# A nanobody against a Bacillus pentapeptide repeat protein

The starting design was a nanobody modelled against a pentapeptide repeat-containing protein from the Bacillus cereus group. All structures and binding effects described here were predicted by computation, and none was measured.

Target: MNENDRIRVMEILNQSQYNDEIIDGLDMSNLDLTFSDLSEGIMAKQVHLRASSLMRASFFDCDFEFADFRSCNLEEIHIADCRFGEANFSKANMKYAKINISSCFETCFDEVDFSYGELVGTVLNDVNIK

Starting nanobody, numbered sequentially: QVQLQESGGGLVQAGGSLRLSCAASGTIFSLYKMGWYRQAPGKEREFVATILIDGHIEYADSVKGRFTISRDNAKNTVYLQMNSLKPEDTAVYYCAVLEPGSRARRGRADYWGQGTQVTVSS

A model of the two together, with the target as the first chain:
């Protein structure tokens, strides 16, 4: 993983929370974002997170519509009140993930490992699970 | 279907306090995200506060530090403790059940109560 890219991405994410900036489409692929705490509304539609680690990250009130989470490590991630319409989690490791009180419309969960996961209060409409 | 009944409104002097209650009843379901909104005459309904069943809370900037939202999950009841009231807080206050993942600041809810009047005099 590229440490300079990680630092730059973390600075952008922190600014987005603080300055209400939109980071739609940001490429955050193949990065170690472990322990990221993004507890105030990020507008991140269509972000590219493929093959990144978000292990033990926390997201609250974030917009991830159309986001690409394919092959992410989301183990022990803590998510509440987020939007994942048409997001793609295919092949993600979501063991012990908590995705609560969130909206998943037409979200793809194909080949996801959701062992010991939690989906309390999350709305699931027309999701794919193969 | 969900029915929401607000209570606790009234007339109070500036600097005073009121506590609003919202009891939810009807079809059994999840009340994962609930909140309070208000509407002054001639203005759009605006967000006041939300509370998730897991304890996450959000406030509008104009009430932060003065209002406290809480909930009693066993009674399906949400409360709004309003302290240091100002004349600008005068409005009809509405309880709401919100769709999980929705943006509360946009004033959209699955269910609304009938409202309770709060009037703060100078």
């Amino acid at each position: 993983m590229n440490e300079n890219d990680r630092i730059r991405v973390m600075e952008i994410l922190n600014q987005s929370q603080y300055n209400d900036e939109i980071i739609d489409g940001l490429d955050m692929s193949n990065l170690d974002l472990t322990f990221s705490d993004l507890s105030e509304g990020i507008m991140a539609k269509q972000v590219h997170l493929r093959a990144s680690s978000l292990m033990r990250a926390s997201f609250f009130d974030c917009d991830f519509e159309f986001a690409d989470f394919r092959s992410c490590n989301l183990e022990e991630i803590h998510i509440a009140d987020c939007r994942f319409g048409e997001a793609n989690f295919s092949k993600a490791n979501m063991k012990y993930a908590k995705i609560n009180i969130s909206s998943c419309f037409e979200t793809c969960f194909d080949e996801v490992d959701f062992s010991y996961g939690e989906l309390v209060g999350t709305v699931l409409n027309d999701v794919n699970i193969k | 279907q969900v029915q929401l009944q607000e209570s606790g409104g009234g007339l109070v002097q500036a600097g005073g306090s009121l506590r609003l209650s919202c009891a939810a009843s009807g079809t059994i379901f999840s009340l994962y995200k609930m909140g309070w909104y208000r509407q002054a005459p001639g203005k759009e309904r605006e967000f006041v506060a939300t509370i998730l069943i897991d304890g996450h809370i959000e406030y509008a900037d104009s009430v932060k530090g003065r209002f406290t939202i809480s909930r009693d999950n066993a009674k399906n009841t949400v409360y709004l403790q309003m302290n240091s009231l100002k004349p600008e807080d005068t409005a009809v206050y509405y309880c709401a059940v919100l769709e999980p993942g929705s943006r509360a600041r946009r004033g959209r809810a699955d269910y609304w109560g009938q409202g309770t009047q709060v009037t703060v005099s100078s």

All three binding loops met the target. In CDR1, Tyr32 lay against target Ile101 and Gly121, and Lys33 paired with target Asp81. CDR2 covered target Phe60, Asp81 and Ile101, while CDR3 stretched between target Met43 and Val123. Substitutions are always in the nanobody, and each step began from the current lead, the best design up to then.

## CDR3 and the charged contacts

Step 1 changed glycine 101 to lysine and arginine 103 to glutamine. The Gly101 backbone had hydrogen-bonded to target Asp81, Arg83 and Ile101; Arg103 had touched target Met43 and Arg83 and formed a salt bridge with Asp61. The pair was predicted to weaken binding greatly, and no reliable pose emerged. Glycine fits spaces and backbone angles that other residues cannot, so lysine may have disrupted the loop.

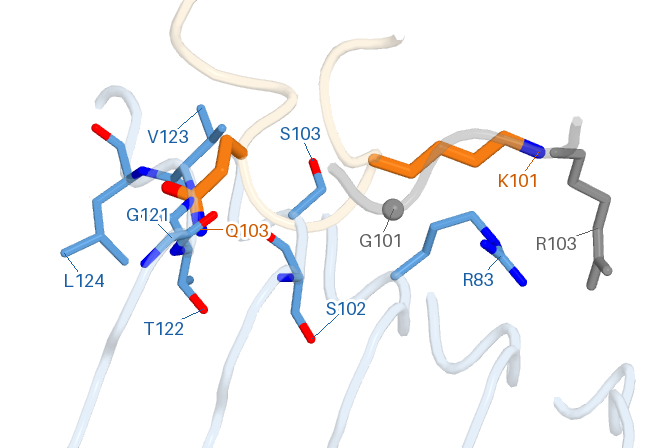
Glycine 101 to lysine and arginine 103 to glutamine, overlaid on the earlier pose near target Arg83 and Val123, with old side chains gray, new ones orange and target residues blue. Dashes in these pictures mark polar contacts in a single prediction; the text goes by what most predictions agree on, which may be fewer bonds.

Step 2 took lysine 33 and arginine 103, the partners of target Asp81 and Asp61, to aspartate. This was computed to be highly unfavorable, leaving the nanobody without a convincing placement. Both attractions had probably become repulsions.

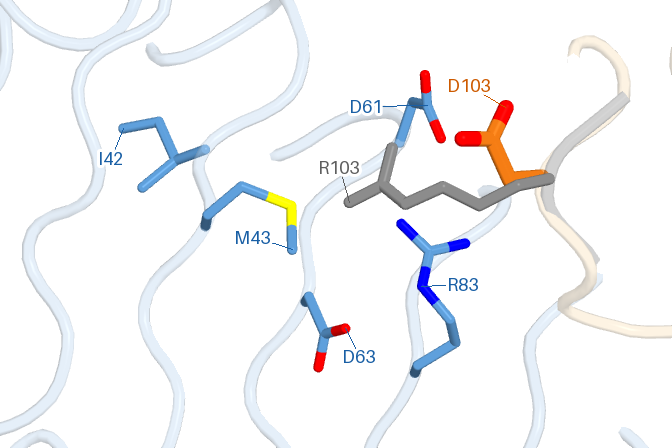
Arginine 103 to aspartate, overlaid on the earlier pose by target Asp61, Asp63 and Arg83.

Step 3 combined proline 100 to serine with arginine 103 to lysine. Pro100 had rested on target Ile101 and Val123, and Arg103 had bridged to target Asp61. The change was predicted to strengthen binding, and this became the current lead. Ser100 kept the Ile101 contact and hydrogen-bonded to the backbone of target Gly121, which proline cannot do. That bond may have outweighed the lost salt bridge, as Lys103 now touched only the like-charged target Arg83.

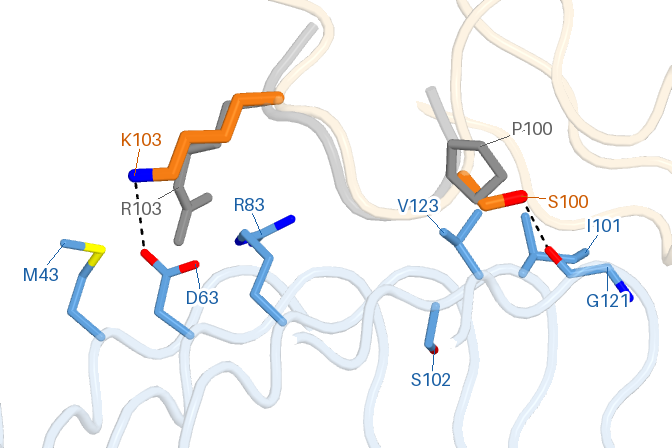
Proline 100 to serine and arginine 103 to lysine, with target Arg83, Ile101 and Gly121.

## Around target Ile101 and Phe60

In step 4, tyrosine 32 went to glutamine and isoleucine 57 to threonine. Tyr32 had covered target Ile101, Val120 and Gly121, whereas Ile57 only grazed target Phe60. Predicted binding weakened sharply, with no dependable pose. Glutamine was probably a poor replacement for a ring on this nonpolar patch.

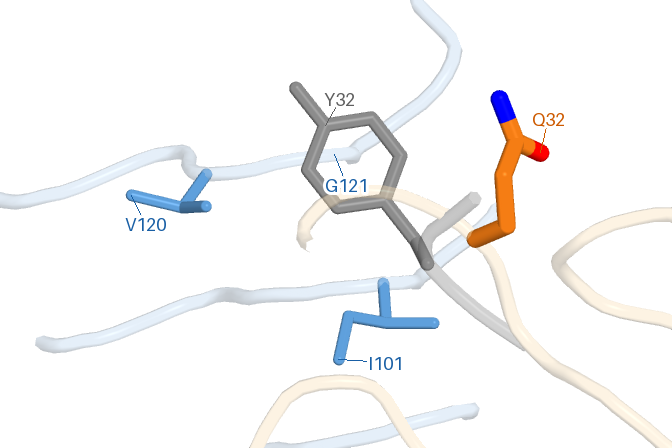
Tyrosine 32 to glutamine, overlaid on the earlier pose by target Ile101, Val120 and Gly121.

Step 5 paired isoleucine 53 to valine with glycine 101 to lysine. Ile53 had just brushed target Ile101, while Gly101 held its backbone hydrogen bonds. The result was computed to be very unfavorable. No clear pose formed, and the lysine, shared with step 1, was the likelier cause.

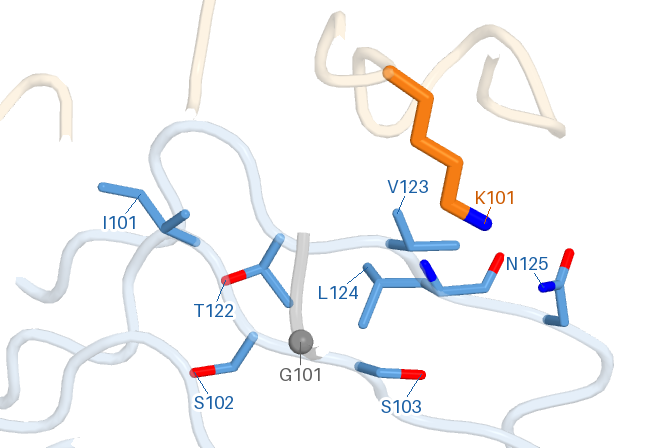
Glycine 101 to lysine, overlaid on the earlier pose near target Ile101, Ser103 and Val123.

Step 6 changed isoleucine 57, at the fringe of target Phe60, to leucine, and serine 100, bonded to target Gly121, to threonine. A large weakening of binding was predicted, and the pose became uncertain. Threonine's extra methyl may have crowded the site, but the contacts did not explain so large an effect.

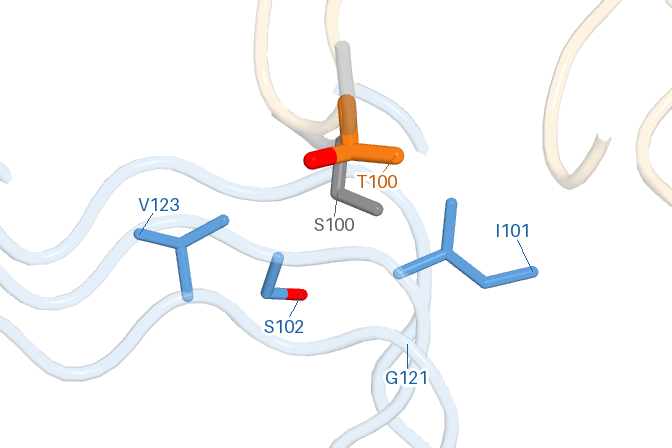
Serine 100 to threonine, with target Ile101, Ser102, Gly121 and Val123.

Step 7 brought isoleucine 53 to methionine and glutamate 58 to lysine. Ile53 had skimmed target Ile101, and Glu58 had sat near the equally negative target Asp61. Together they were computed to be strongly favorable, and both entered the current lead. Met53 remained peripheral, but Lys58 lay against target Phe60 and formed a salt bridge with Asp61. Turning repulsion into attraction was the likely reason, though neither substitution was tested alone.

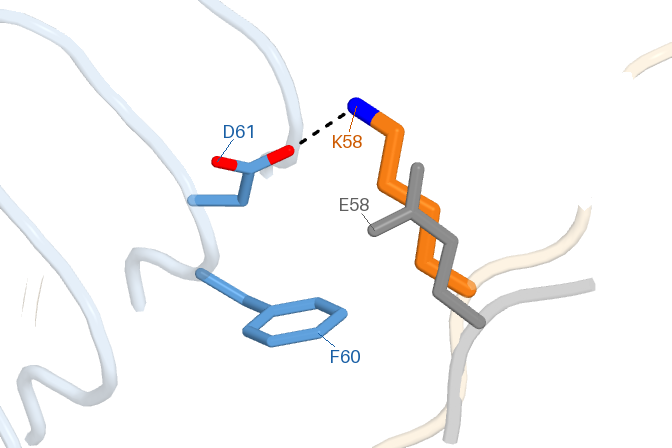
Glutamate 58 to lysine, with target Phe60 and Asp61.

## CDR1 and its neighboring loops

Step 8 changed tyrosine 32, on the target's Ile101 patch, to arginine, and serine 102, lightly touching target Asp81 and Arg83, to alanine. This was predicted to weaken binding severely. The nanobody adopted a different pose, with Arg32 near the positive target Arg83 and Ala102 against target Met43. Losing the ring may have released the original arrangement.

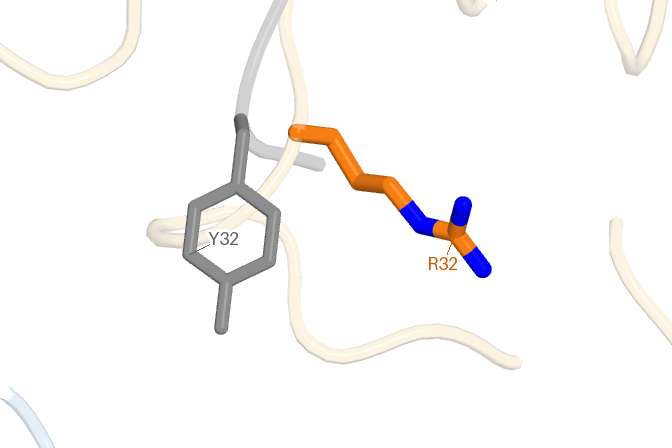
Tyrosine 32 to arginine, with the old nanobody overlaid on the new pose and no target residue near enough to draw.

Step 9 tried tyrosine 32 to alanine with aspartate 54 to valine. Tyr32 had the same nonpolar partners, and Asp54 by now scarcely reached target Ala80. The computed effect was heavily unfavorable, with no trustworthy pose. Alanine presumably left the patch uncovered.

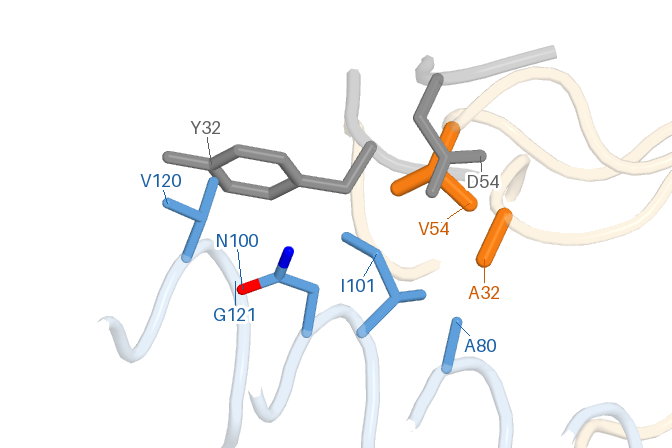
Tyrosine 32 to alanine and aspartate 54 to valine, with target Ala80, Ile101, Val120 and Gly121.

Step 10 joined tyrosine 32 to arginine with lysine 58 to leucine, replacing the residues that met target Ile101 and Asp61, respectively. Binding was predicted to be far weaker. No settled pose was found, plausibly because both the ring and the salt bridge were gone.

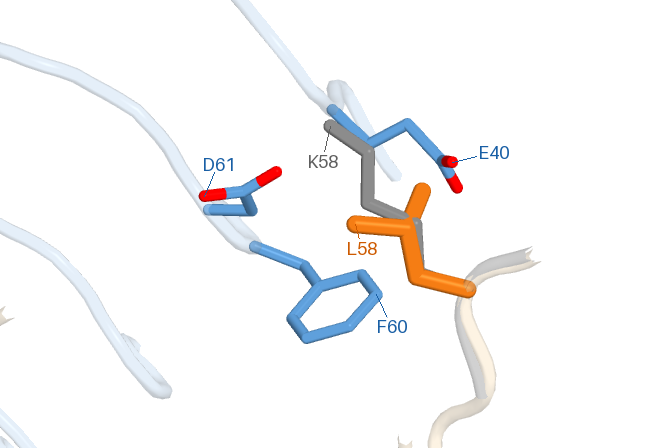
Lysine 58 to leucine, overlaid on the earlier pose by target Glu40, Phe60 and Asp61.

## CDR3 and CDR2 across the interface

Step 11 returned serine 100 to proline and lysine 103 to arginine. Ser100 had contacted target Ile101, Ser102 and Gly121, and Lys103 had leaned on target Arg83. The reversal was computed to be unfavorable. Pro100 regained target Val123 but lost the hydrogen bond, while Arg103 paired with target Asp63 close to the positive Lys45 and Arg83. As in step 3, the serine's bond seemed more valuable than the arginine's salt bridge.

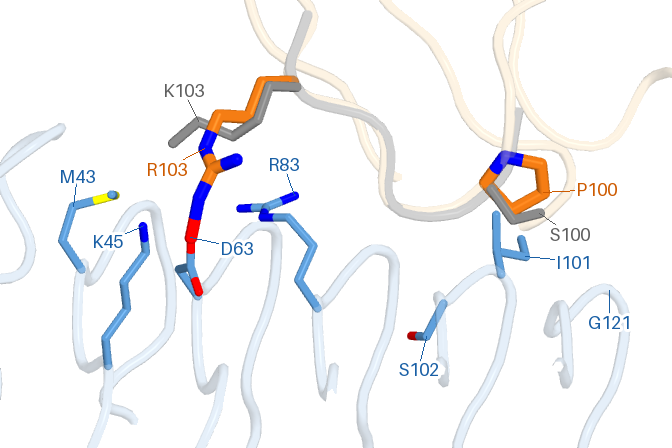
Serine 100 to proline and lysine 103 to arginine, with target Lys45, Asp63, Arg83 and Gly121.

Step 12 changed serine 100, bonded to target Gly121, to tyrosine, and serine 102, bordering target Asp81 and Arg83, to tryptophan. These were predicted to weaken binding drastically. No credible pose remained, perhaps because the loop lacked room for the rings.

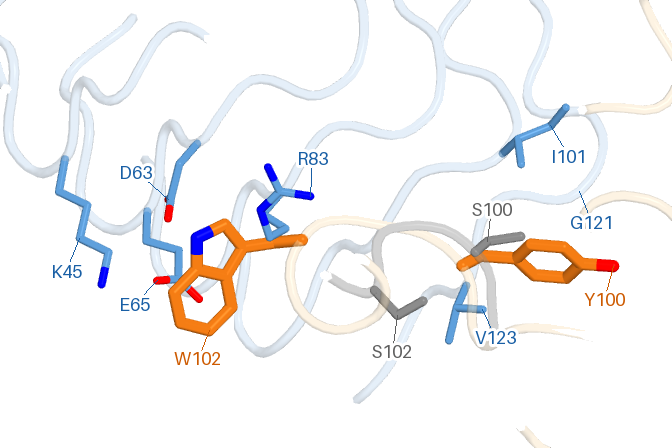
Serine 100 to tyrosine and serine 102 to tryptophan, overlaid on the earlier pose near target Arg83, Ile101 and Gly121.

Step 13 made leucine 52 to isoleucine and serine 102 to arginine. Leu52 had nestled against target Phe60, Asp81 and Ile101, and Ser102 had grazed target Asp81 and Arg83. The pair was computed to be unfavorable. Both positions kept the same partners, so the contacts offered no explanation.

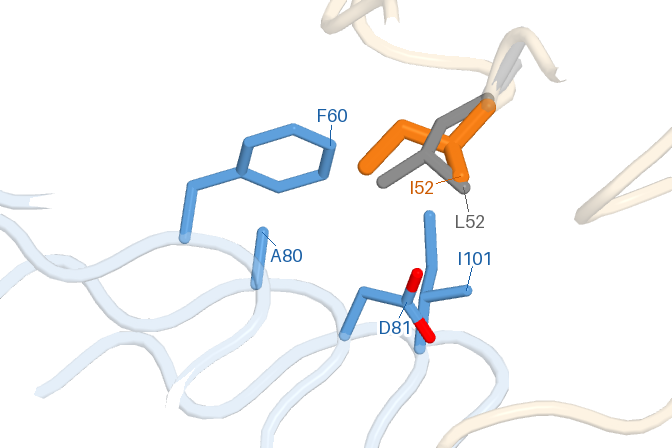
Leucine 52 to isoleucine, with target Phe60, Ala80, Asp81 and Ile101.

In step 14, isoleucine 57 became tryptophan and serine 102 became tyrosine. The old residues had only skirted target Phe60 and target Asp81 and Arg83, respectively. Predicted binding was much weaker, and the placement was unreliable. The added bulk may have distorted the loops.

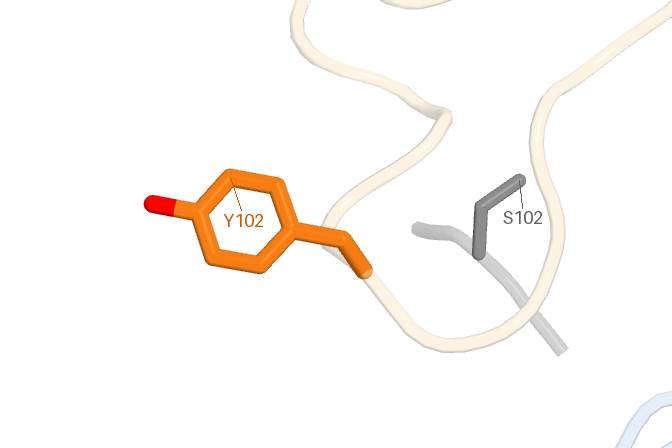
Serine 102 to tyrosine, overlaid on the earlier pose, with no target residue near enough to draw.

Step 15 changed histidine 56, which lay on target Phe60, to glutamate, and glycine 101, with its backbone bonds, to glutamine. This was computed to be deeply unfavorable and gave no well-defined pose. Glutamate probably suited the aromatic ring poorly, and glutamine may have crowded CDR3.

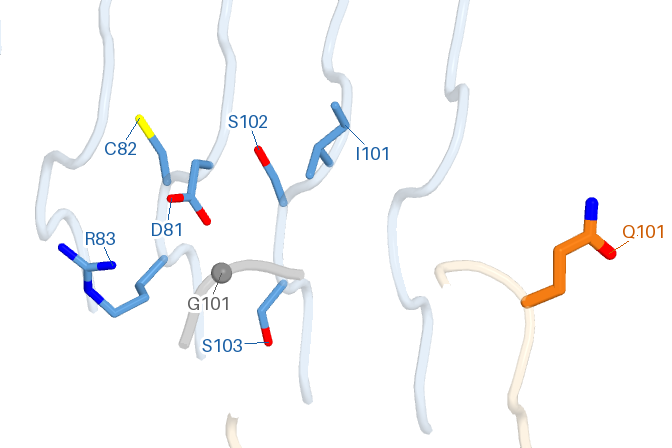
Glycine 101 to glutamine, overlaid on the earlier pose by target Asp81, Arg83 and Ile101.

## What the target asks of a binder

The best design was the one from step 7, carrying Met53, Lys58, Ser100 and Lys103. It was predicted to bind far more strongly than the start, with moderate confidence in the modelled interface.

Its sequence: QVQLQESGGGLVQAGGSLRLSCAASGTIFSLYKMGWYRQAPGKEREFVATILMDGHIKYADSVKGRFTISRDNAKNTVYLQMNSLKPEDTAVYYCAVLESGSKARRGRADYWGQGTQVTVSS

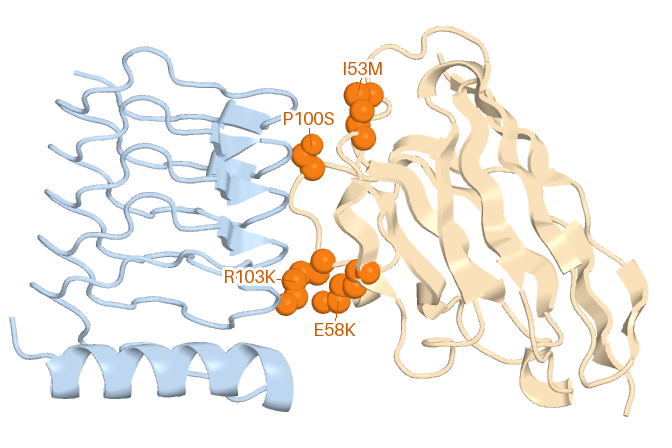
The whole final complex, with the target pale blue, the nanobody pale orange and side chains differing from the start as orange spheres.

Because substitutions came in pairs, the preference at any single position remained an inference. The predictions favored tyrosine at nanobody position 32 over target Ile101, Val120 and Gly121, with Leu52 and His56 against target Phe60. They favored lysines at 33 and 58, opposite target Asp81 and Asp61. In CDR3 they favored a small hydrogen-bond donor at 100 for the target's Gly121 backbone, paired with Lys103, and glycine at 101 for close backbone contact. They argued against acidic residues facing the target's aspartates, bulky side chains at nanobody positions 100 to 102, and giving up the ring of Tyr32.